# Mutating a helical minibinder against an acyl-CoA dehydrogenase domain

The target is an acyl-CoA dehydrogenase/oxidase C-terminal domain-containing protein from a Gammaproteobacteria bacterium.

Target sequence: MEILDETIQEAIVCICSEAIGAMEKCYKLTIEYTQQREQFGQSLSKFQALQHRMVDMFMETEFTKSFLLKVLATEDASEKTKLIYGLKNQVAKAGKKVGEEAVQLHGGMGVTQEMSVGHYLKRLMVISHLFGSSDYFLDKYIDS

Starting binder, 63 residues: MEEIIKIAIKKIQKALKKAKKAKKRAKKSKGKKDKKKPQLQDNLDIYYILVAMAARIEELADA

A model of the two together, with the target as the first chain:
């Protein structure tokens, strides 16, 4: 039996908000890095394949933020609880994807920038398992 | 960032179209037939989330 379920739900919303902030840092730092880094006679940010990867990071982040805003705007308690379960599943999956892509696009190079995105990836991975796995929250969402 | 937003607008329009189709299909198949193990997006009406996302991204493009 779950006790203080409302308090746990508020905690989940808070860490999801933190995760979205970390995801925003990941894609913004990646865009900045690719603008400054040159290969083959132009900045990395000009290569269309890299632009599409950064667009995917941006879209995952913005979708997840819109999901959070939907949770916050929902007044019905049971519907809000169901959406919180869905949001946590989304944050776990999107956070890993965005964080890993940020590290990959930095290529393991650089000292300060690489350490920053690696730090955000580590935090996103911790958040992805707080209160349960992504599969746990998916099951809760479906059964709600 | 302008280039990222331009590409994102095109992709989100495709996602909106796909989500609208999926919503229509789910509504018409309310016969409660099992198809496959469900995923979040199979049980979540993402259309309204995508609409809100699209509006925010278009505001960024206009700034």
């Amino acid at each position: 039996m779950e006790i203080l379920d409302e308090t746990i739900q508020e905690a989940i919303v808070c860490i999801c908000s933190e995760a979205i902030g970390a995801m925003e840092k990941c894609y913004k730092l990646t865009i900045e890095y690719t603008q400054q880094r040159e290969q083959f006679g132009q900045s990395l940010s000009k290569f269309q394949a890299l632009q599409h990867r950064m667009v995917d990071m941006f879209m995952e982040t913005e979708f997840t933020k819109s999901f959070l805003l939907k949770v916050l705007a929902t007044e019905d308690a049971s519907e809000k609880t169901k959406l919180i379960y869905g949001l946590k599943n989304q944050v776990a999956k999107a956070g890993k994807k965005v964080g890993e892509e940020a590290v990959q696009l930095h290529g393991g190079m650089g000292v300060t920038q690489e350490m920053s995105v690696g730090h955000y990836l580590k935090r996103l991975m911790v958040i992805s398992h707080l209160f349960g796995s992504s599969d746990y929250f998916l099951d809760k969402y479906i059964d709600s | 960032m302008e280039e990222i937003i331009k590409i994102a607008i095109k992709k989100i329009q495709k996602a909106l179209k796909k989500a609208k189709k999926a919503k229509k299909r789910a509504k018409k198949s309310k016969g409660k037939k099992d198809k496959k193990k469900p995923q979040l997006q199979d049980n979540l009406d993402i259309y309204y989330i995508l609409v809100a996302m699209a509006a925010r991204i278009e505001e960024l493009a206009d700034a």

All structures and binding effects here are computed, and only experiments could confirm them.

The binder lays two helices against a helical face of the target. On the first, Ile4, Ile7 and Ala8 cover a greasy patch around the target's Val55, Phe58 and Met59, while Lys11 pairs with the target's Asp56. On the second, Ile49 and Met53 meet the target's Phe63, Arg56 forms a salt bridge with its Glu62, and the start of the helix reaches its Tyr141. This design is our first baseline.

Mutant 1 combines I4M, I7V, A8G and K11E on the first helix, changing the residues that cover the target's Val55, Phe58 and Met59 and pair with its Asp56. Predicted affinity, with the baseline as reference, decreases sharply. No reliable bound arrangement emerges. Glutamate would probably repel the target's Asp56, and glycine tends to loosen a helix, but the effects cannot be separated.

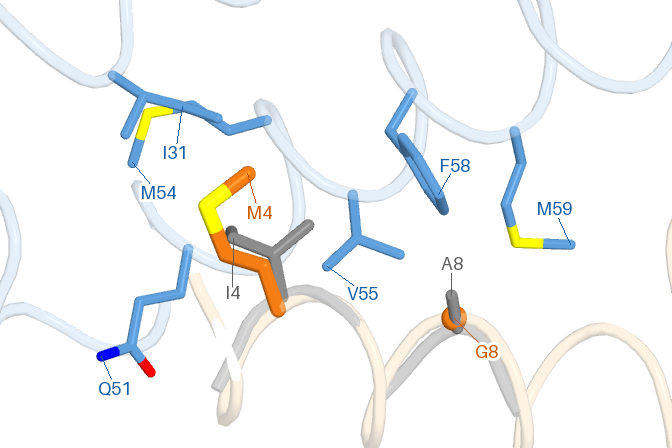
I4M and A8G laid onto the earlier pose near target Ile31, Val55, Phe58 and Met59, with old side chains gray, new ones orange and target residues blue. These views use one predicted model apiece and draw its polar contacts as dashes; the text goes by what most predictions agree on, which may be fewer bonds.

Mutant 2 is L60M, near the end of the second helix, where leucine rests on the target's Phe58. Incorporating it is predicted to boost affinity. Methionine keeps the same partner, so the contacts alone don't explain the gain, though a flexible chain may fit the ring better. Met60 joins the baseline.

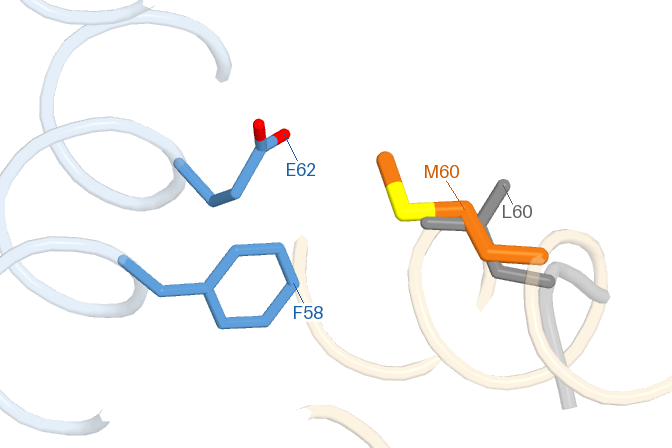
L60M beside target Phe58 and Glu62.

Mutant 3 brings K27E, A52I and M53L. Lys27 is off the interface, Ala52 grazes the target's Ser66, and Met53 lies against its Glu62 and Phe63. The set appears to improve modelled binding. Ile52 now packs against the target's Ser66 and Lys70, Leu53 keeps methionine's partners, and Glu27 stays clear. Nearby contacts shift, with Lys11 losing a hydrogen bond to the target's His52. Filling the space beside position 52 plausibly helps, and all three mutations carry forward.

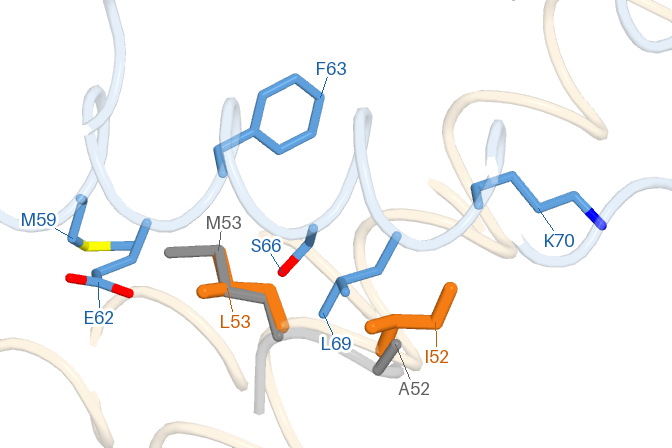
M53L and A52I among target Glu62, Phe63, Ser66 and Lys70.

Mutant 4 has I12T, A15Q, K23I and D42M. Ile12 touches the target's Met59, Ala15 and Lys23 have no lasting partner, and Asp42 bonds with the target's Lys82 and Tyr141. The computed outcome is a more stable complex. Thr12 and Gln15 only brush the target's Met59, and Ile23 remains out of contact. Met42 leans on the target's Tyr141, while the binder's Asp45 takes over the salt bridge to Lys82. That handover may let the binder add a greasy contact while keeping a charge pair. All four enter the baseline.

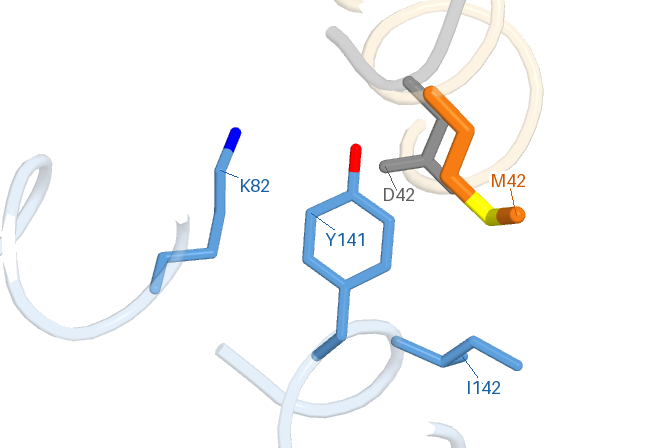
D42M near target Lys82, Tyr141 and Ile142.

Mutant 5 is D34H, at a loop position with no lasting target contact. Introduce it and what you get is no real shift in predicted binding. Histidine finds no partner either, and although Tyr48 slips off the target's Lys70, that seems to cost little. The baseline stays.

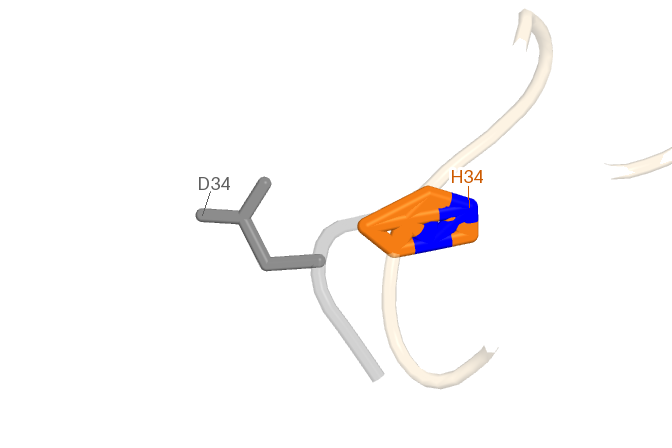
D34H, with no target residue near enough to draw.

Mutant 6 joins E3F, M42G, I46A and M60F. Glu3 and Ile46 skim the target's Gln51 and Phe63 respectively, Met42 sits on its Tyr141, and Met60 on its Phe58 and Glu62. Set against the baseline, its predicted binding is inferior. Phe3 gains packing on the target's Gln51 and Met54, while Ala46 and Phe60 keep the old partners. Gly42, however, scarcely reaches the target's Tyr141, and Asp45 loses its salt bridge. Losses at that end may outweigh the new packing.

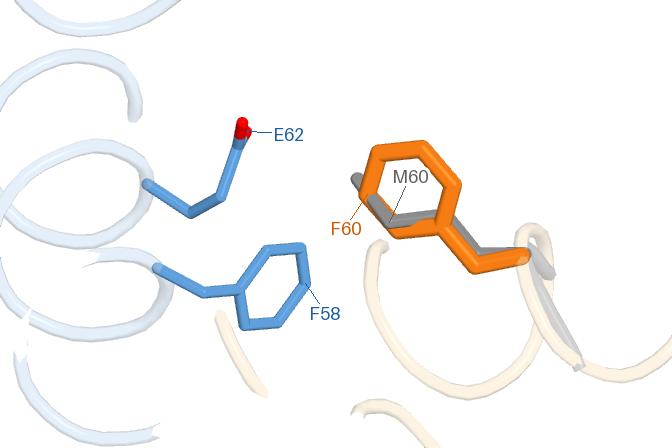
M60F beside target Phe58 and Glu62.

Mutant 7 carries E3Q, I49R, L53I and M60I. Glu3 is peripheral, Ile49 nestles among the target's Phe63, Ser66, Phe67 and Lys70, and Leu53 and Met60 flank its Glu62. Relative to the baseline, computed affinity falls steeply. There is no trustworthy pose to inspect. A likely problem is Arg49, which would put a positive charge among aromatic rings and beside a lysine.

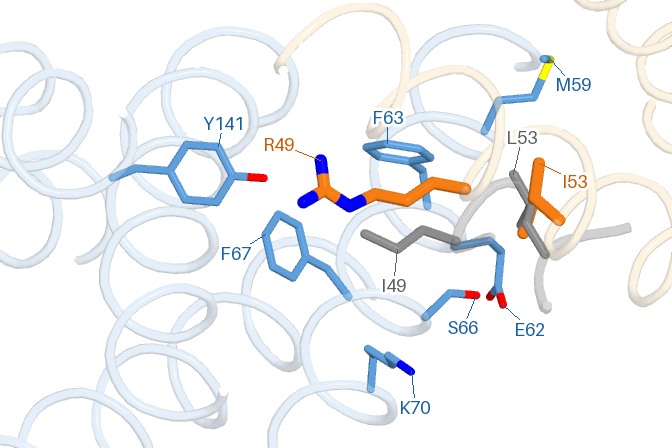
I49R and L53I near target Glu62, Phe63, Phe67 and Lys70.

Mutant 8 makes M1R, I7S, Q15E and Y48V. Met1 contacts the target's Phe58, Ile7 its Val55 and Tyr48 its Lys70, while Gln15 brushes its Met59. Incorporating these is expected to reduce affinity greatly. Arg1 and Glu15 hold no lasting contact, and Asp45 loses its salt bridge. Ser7 and Val48 keep their partners with smaller side chains. Thinner hydrophobic cover over the target's Val55 and Phe58 could be responsible.

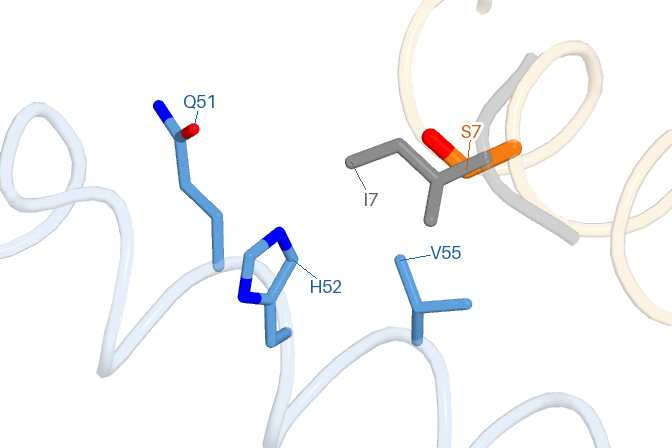
I7S near target Gln51, His52 and Val55.

Mutant 9 combines I7W, A8G, L53A and R56H. Ile7 and Ala8 sit on the target's greasy patch, Leu53 on its Glu62 and Phe63, and Arg56 bonds with its Glu62 and Ser66 while lying along Lys65 and Leu69. The combination appears to impair modelled binding severely. Trp7 still meets the target's Val55, but Gly8 only grazes the patch. Ala53 trades its packing for a backbone hydrogen bond to the target's Ser66, and His56 retains just a hydrogen bond to Glu62. Both seem too short to replace what they displace.

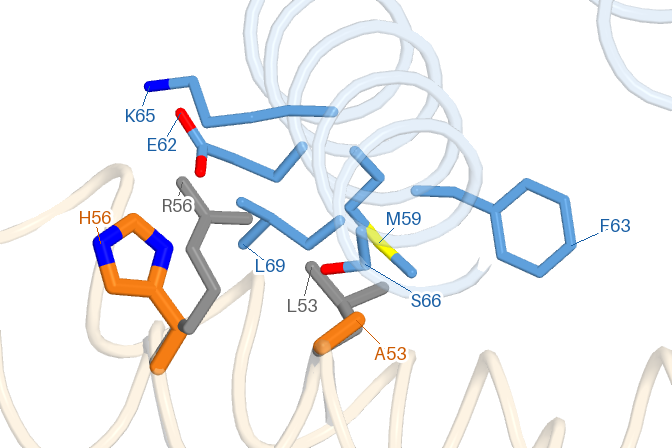
R56H and L53A near target Glu62, Phe63, Lys65, Ser66 and Leu69.

Mutant 10 has I7F, T12Y, D45M and R56Y. Ile7 meets the target's Val55, Thr12 skims its Met59, Asp45 bonds with its Lys82 and Tyr141, and Arg56 pairs with its Glu62. The predicted outcome is a strongly destabilized complex. No convincing placement is found. Removing these salt bridges while adding bulky rings may be more than the interface can absorb.

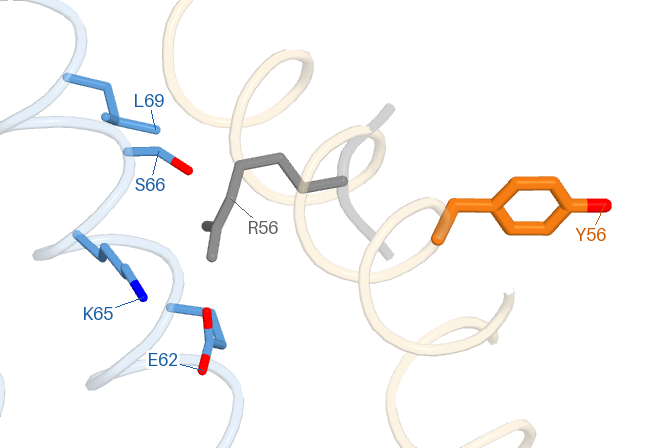
R56Y laid onto the earlier pose near target Glu62, Lys65, Ser66 and Leu69.

Mutant 11 brings E3R, M42V, D45R and L53F. Glu3 brushes the target's Gln51, Met42 rests on its Tyr141, Asp45 pairs with its Lys82 close to Glu79, and Leu53 meets its Glu62 and Phe63. Introduce these and you get a decline in predicted binding. Arg3 gains a hydrogen bond to the target's Gln51, and Phe53 extends to its Met59. Arg45 pairs with the target's Glu79 but now faces the like charge of Lys82, and Val42 hardly reaches Tyr141. New contacts evidently need not repay the ones given up.

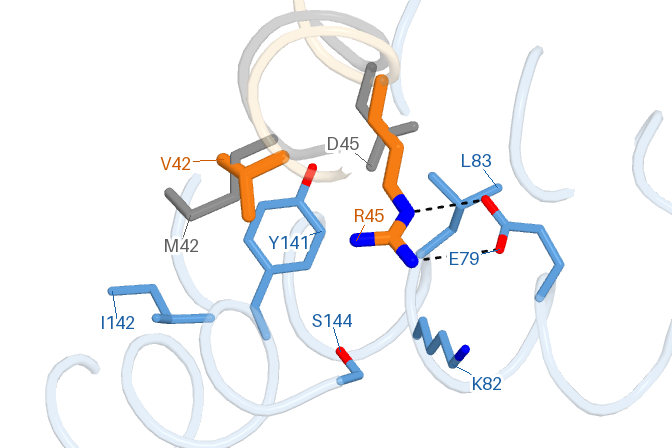
D45R and M42V near target Glu79, Lys82, Leu83 and Tyr141.

Mutant 12 makes E3Q, I7V, Y48R and I49K. Glu3 and Ile7 lie by the target's Gln51 and Val55, Tyr48 and Ile49 both touch its Lys70, and Ile49 also contacts its Phe63 and Phe67. Against the baseline, computed binding is far inferior. The pose is too uncertain to read. Positive charges crowding the target's Lys70 are a plausible cause, echoing mutant 7.

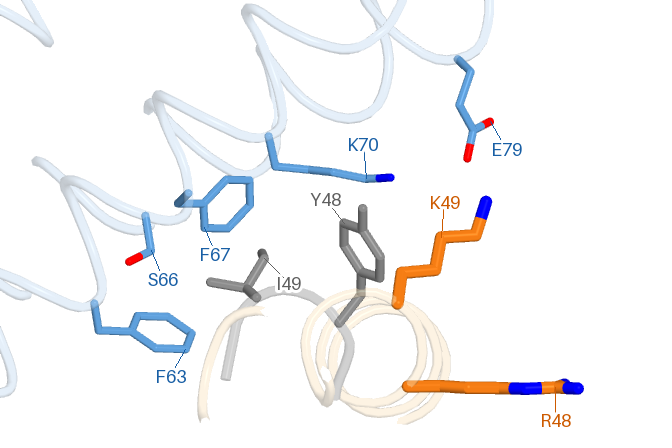
I49K and Y48R laid onto the earlier pose near target Phe63, Phe67 and Lys70.

Mutant 13 is L44K, on the second helix, where leucine by now has no lasting target contact. Predicted affinity is essentially maintained. Lysine also stays clear of the target, which probably explains the tolerance. The baseline keeps Leu44.

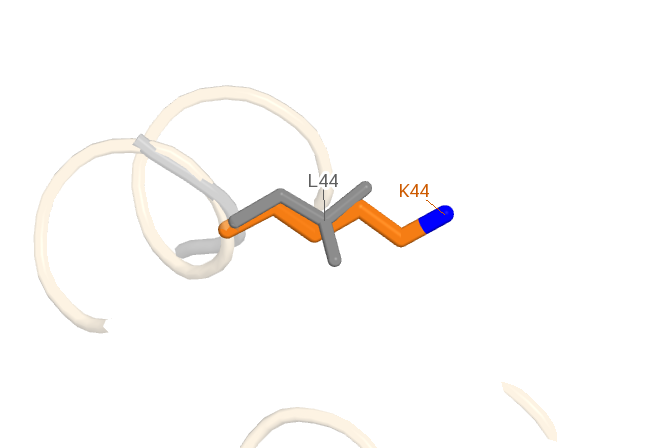
L44K, with no target residue within drawing range.

Mutant 14 joins K35D, Y48D, I57L and A61Y. Lys35 and Ala61 are off the interface, Tyr48 leans on the target's Lys70, and Ile57 on its Phe58. Incorporating them is predicted to raise affinity. Asp48 forms a salt bridge with the target's Lys70, Leu57 stays on its Phe58, and Asp35 and Tyr61 find no partner. Ile5 and Ile7 also gain packing, on the target's Phe58 and Gln51 respectively. The charge pair is an appealing explanation, though it is not tested alone. All four pass into the baseline.

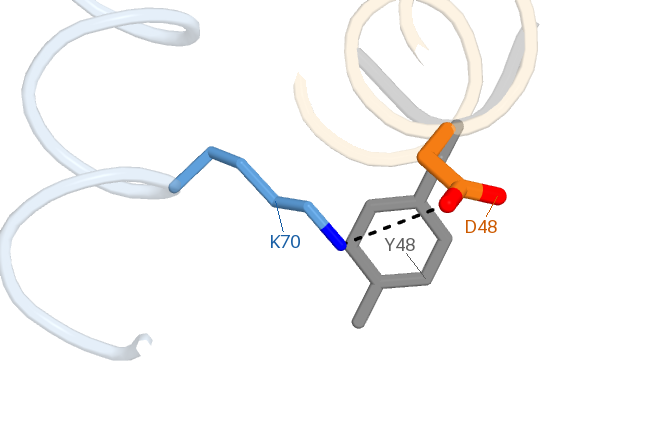
Y48D beside target Lys70.

Mutant 15 carries A8R, Q41N, D48S and L53F. Ala8 fits against the target's Phe58 and Met59, Gln41 skims its Lys82 and Tyr141, Asp48 pairs with its Lys70, and Leu53 meets its Glu62 and Phe63. These appear to impair modelled binding heavily. Arg8 bonds with the target's His52 and Asp56, but this position, Met1 and Ile4 all lose contact with its Phe58. Ser48 gives up the salt bridge, Asn41 remains marginal, and Phe53 again reaches the target's Met59. The long arginine may be nudging the first helix off its patch.

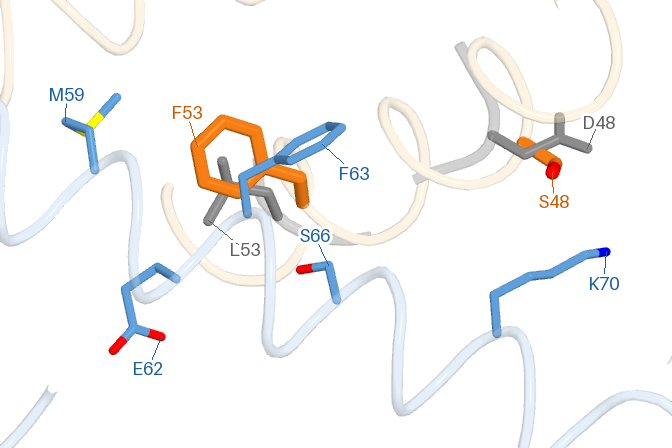
L53F and D48S near target Met59, Phe63 and Lys70.

Mutant 16 is K30G, at a loop position without a lasting target partner. The computed outcome is a complex of about unchanged stability. Glycine makes no contact either, and the baseline stands.

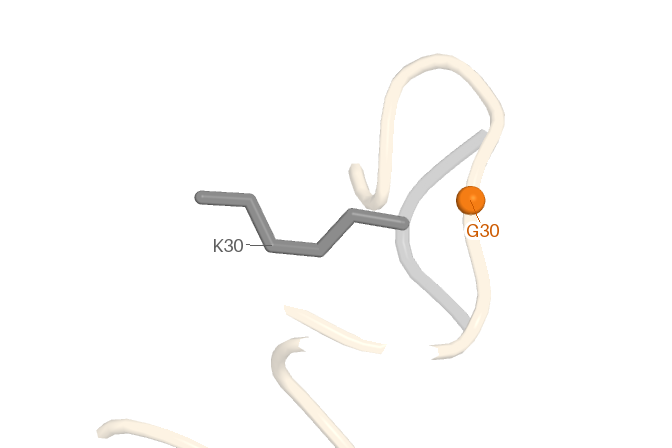
K30G with the old binder laid onto the new pose and no target residue close enough to draw.

The best design overall is mutant 14, which includes the mutations from mutants 2, 3 and 4. It is predicted to bind far better than the start, with a confidently modelled interface.

Final binder: MEEIIKIAIKKTQKQLKKAKKAIKRAEKSKGKKDDKKPQLQMNLDIYDILVILAARLEEMYDA

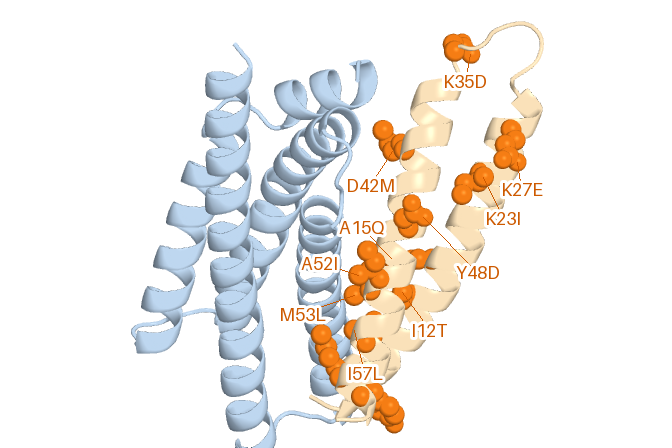
The final complex, with the target pale blue, the binder pale orange and side chains that differ from the start as orange spheres.

So what does this target want? The predictions favor hydrophobic cover over its Val55, Phe58 and Met59, supplied by the binder's Met1, Ile4, Ile5, Ile7, a small Ala8, Leu57 and Met60. They favor aliphatic side chains along its Phe63-to-Lys70 stretch, namely Ile49, Leu50, Ile52 and Leu53, and a long Met42 against its Tyr141. Around this core they favor matched charges: binder Lys11 with target Asp56, Arg56 with Glu62, Asp45 with Lys82, and Asp48 with Lys70.

The designs predicted to bind worse suggest avoiding positive charge at binder positions 48 and 49, charge reversal at 11 or 45, glycine or arginine at 8, short side chains at 42, and replacing Arg56. Those warnings all come from combined mutations, so each is an inference. Positions 30, 34 and 44 each tolerate the single change tried, with little predicted effect.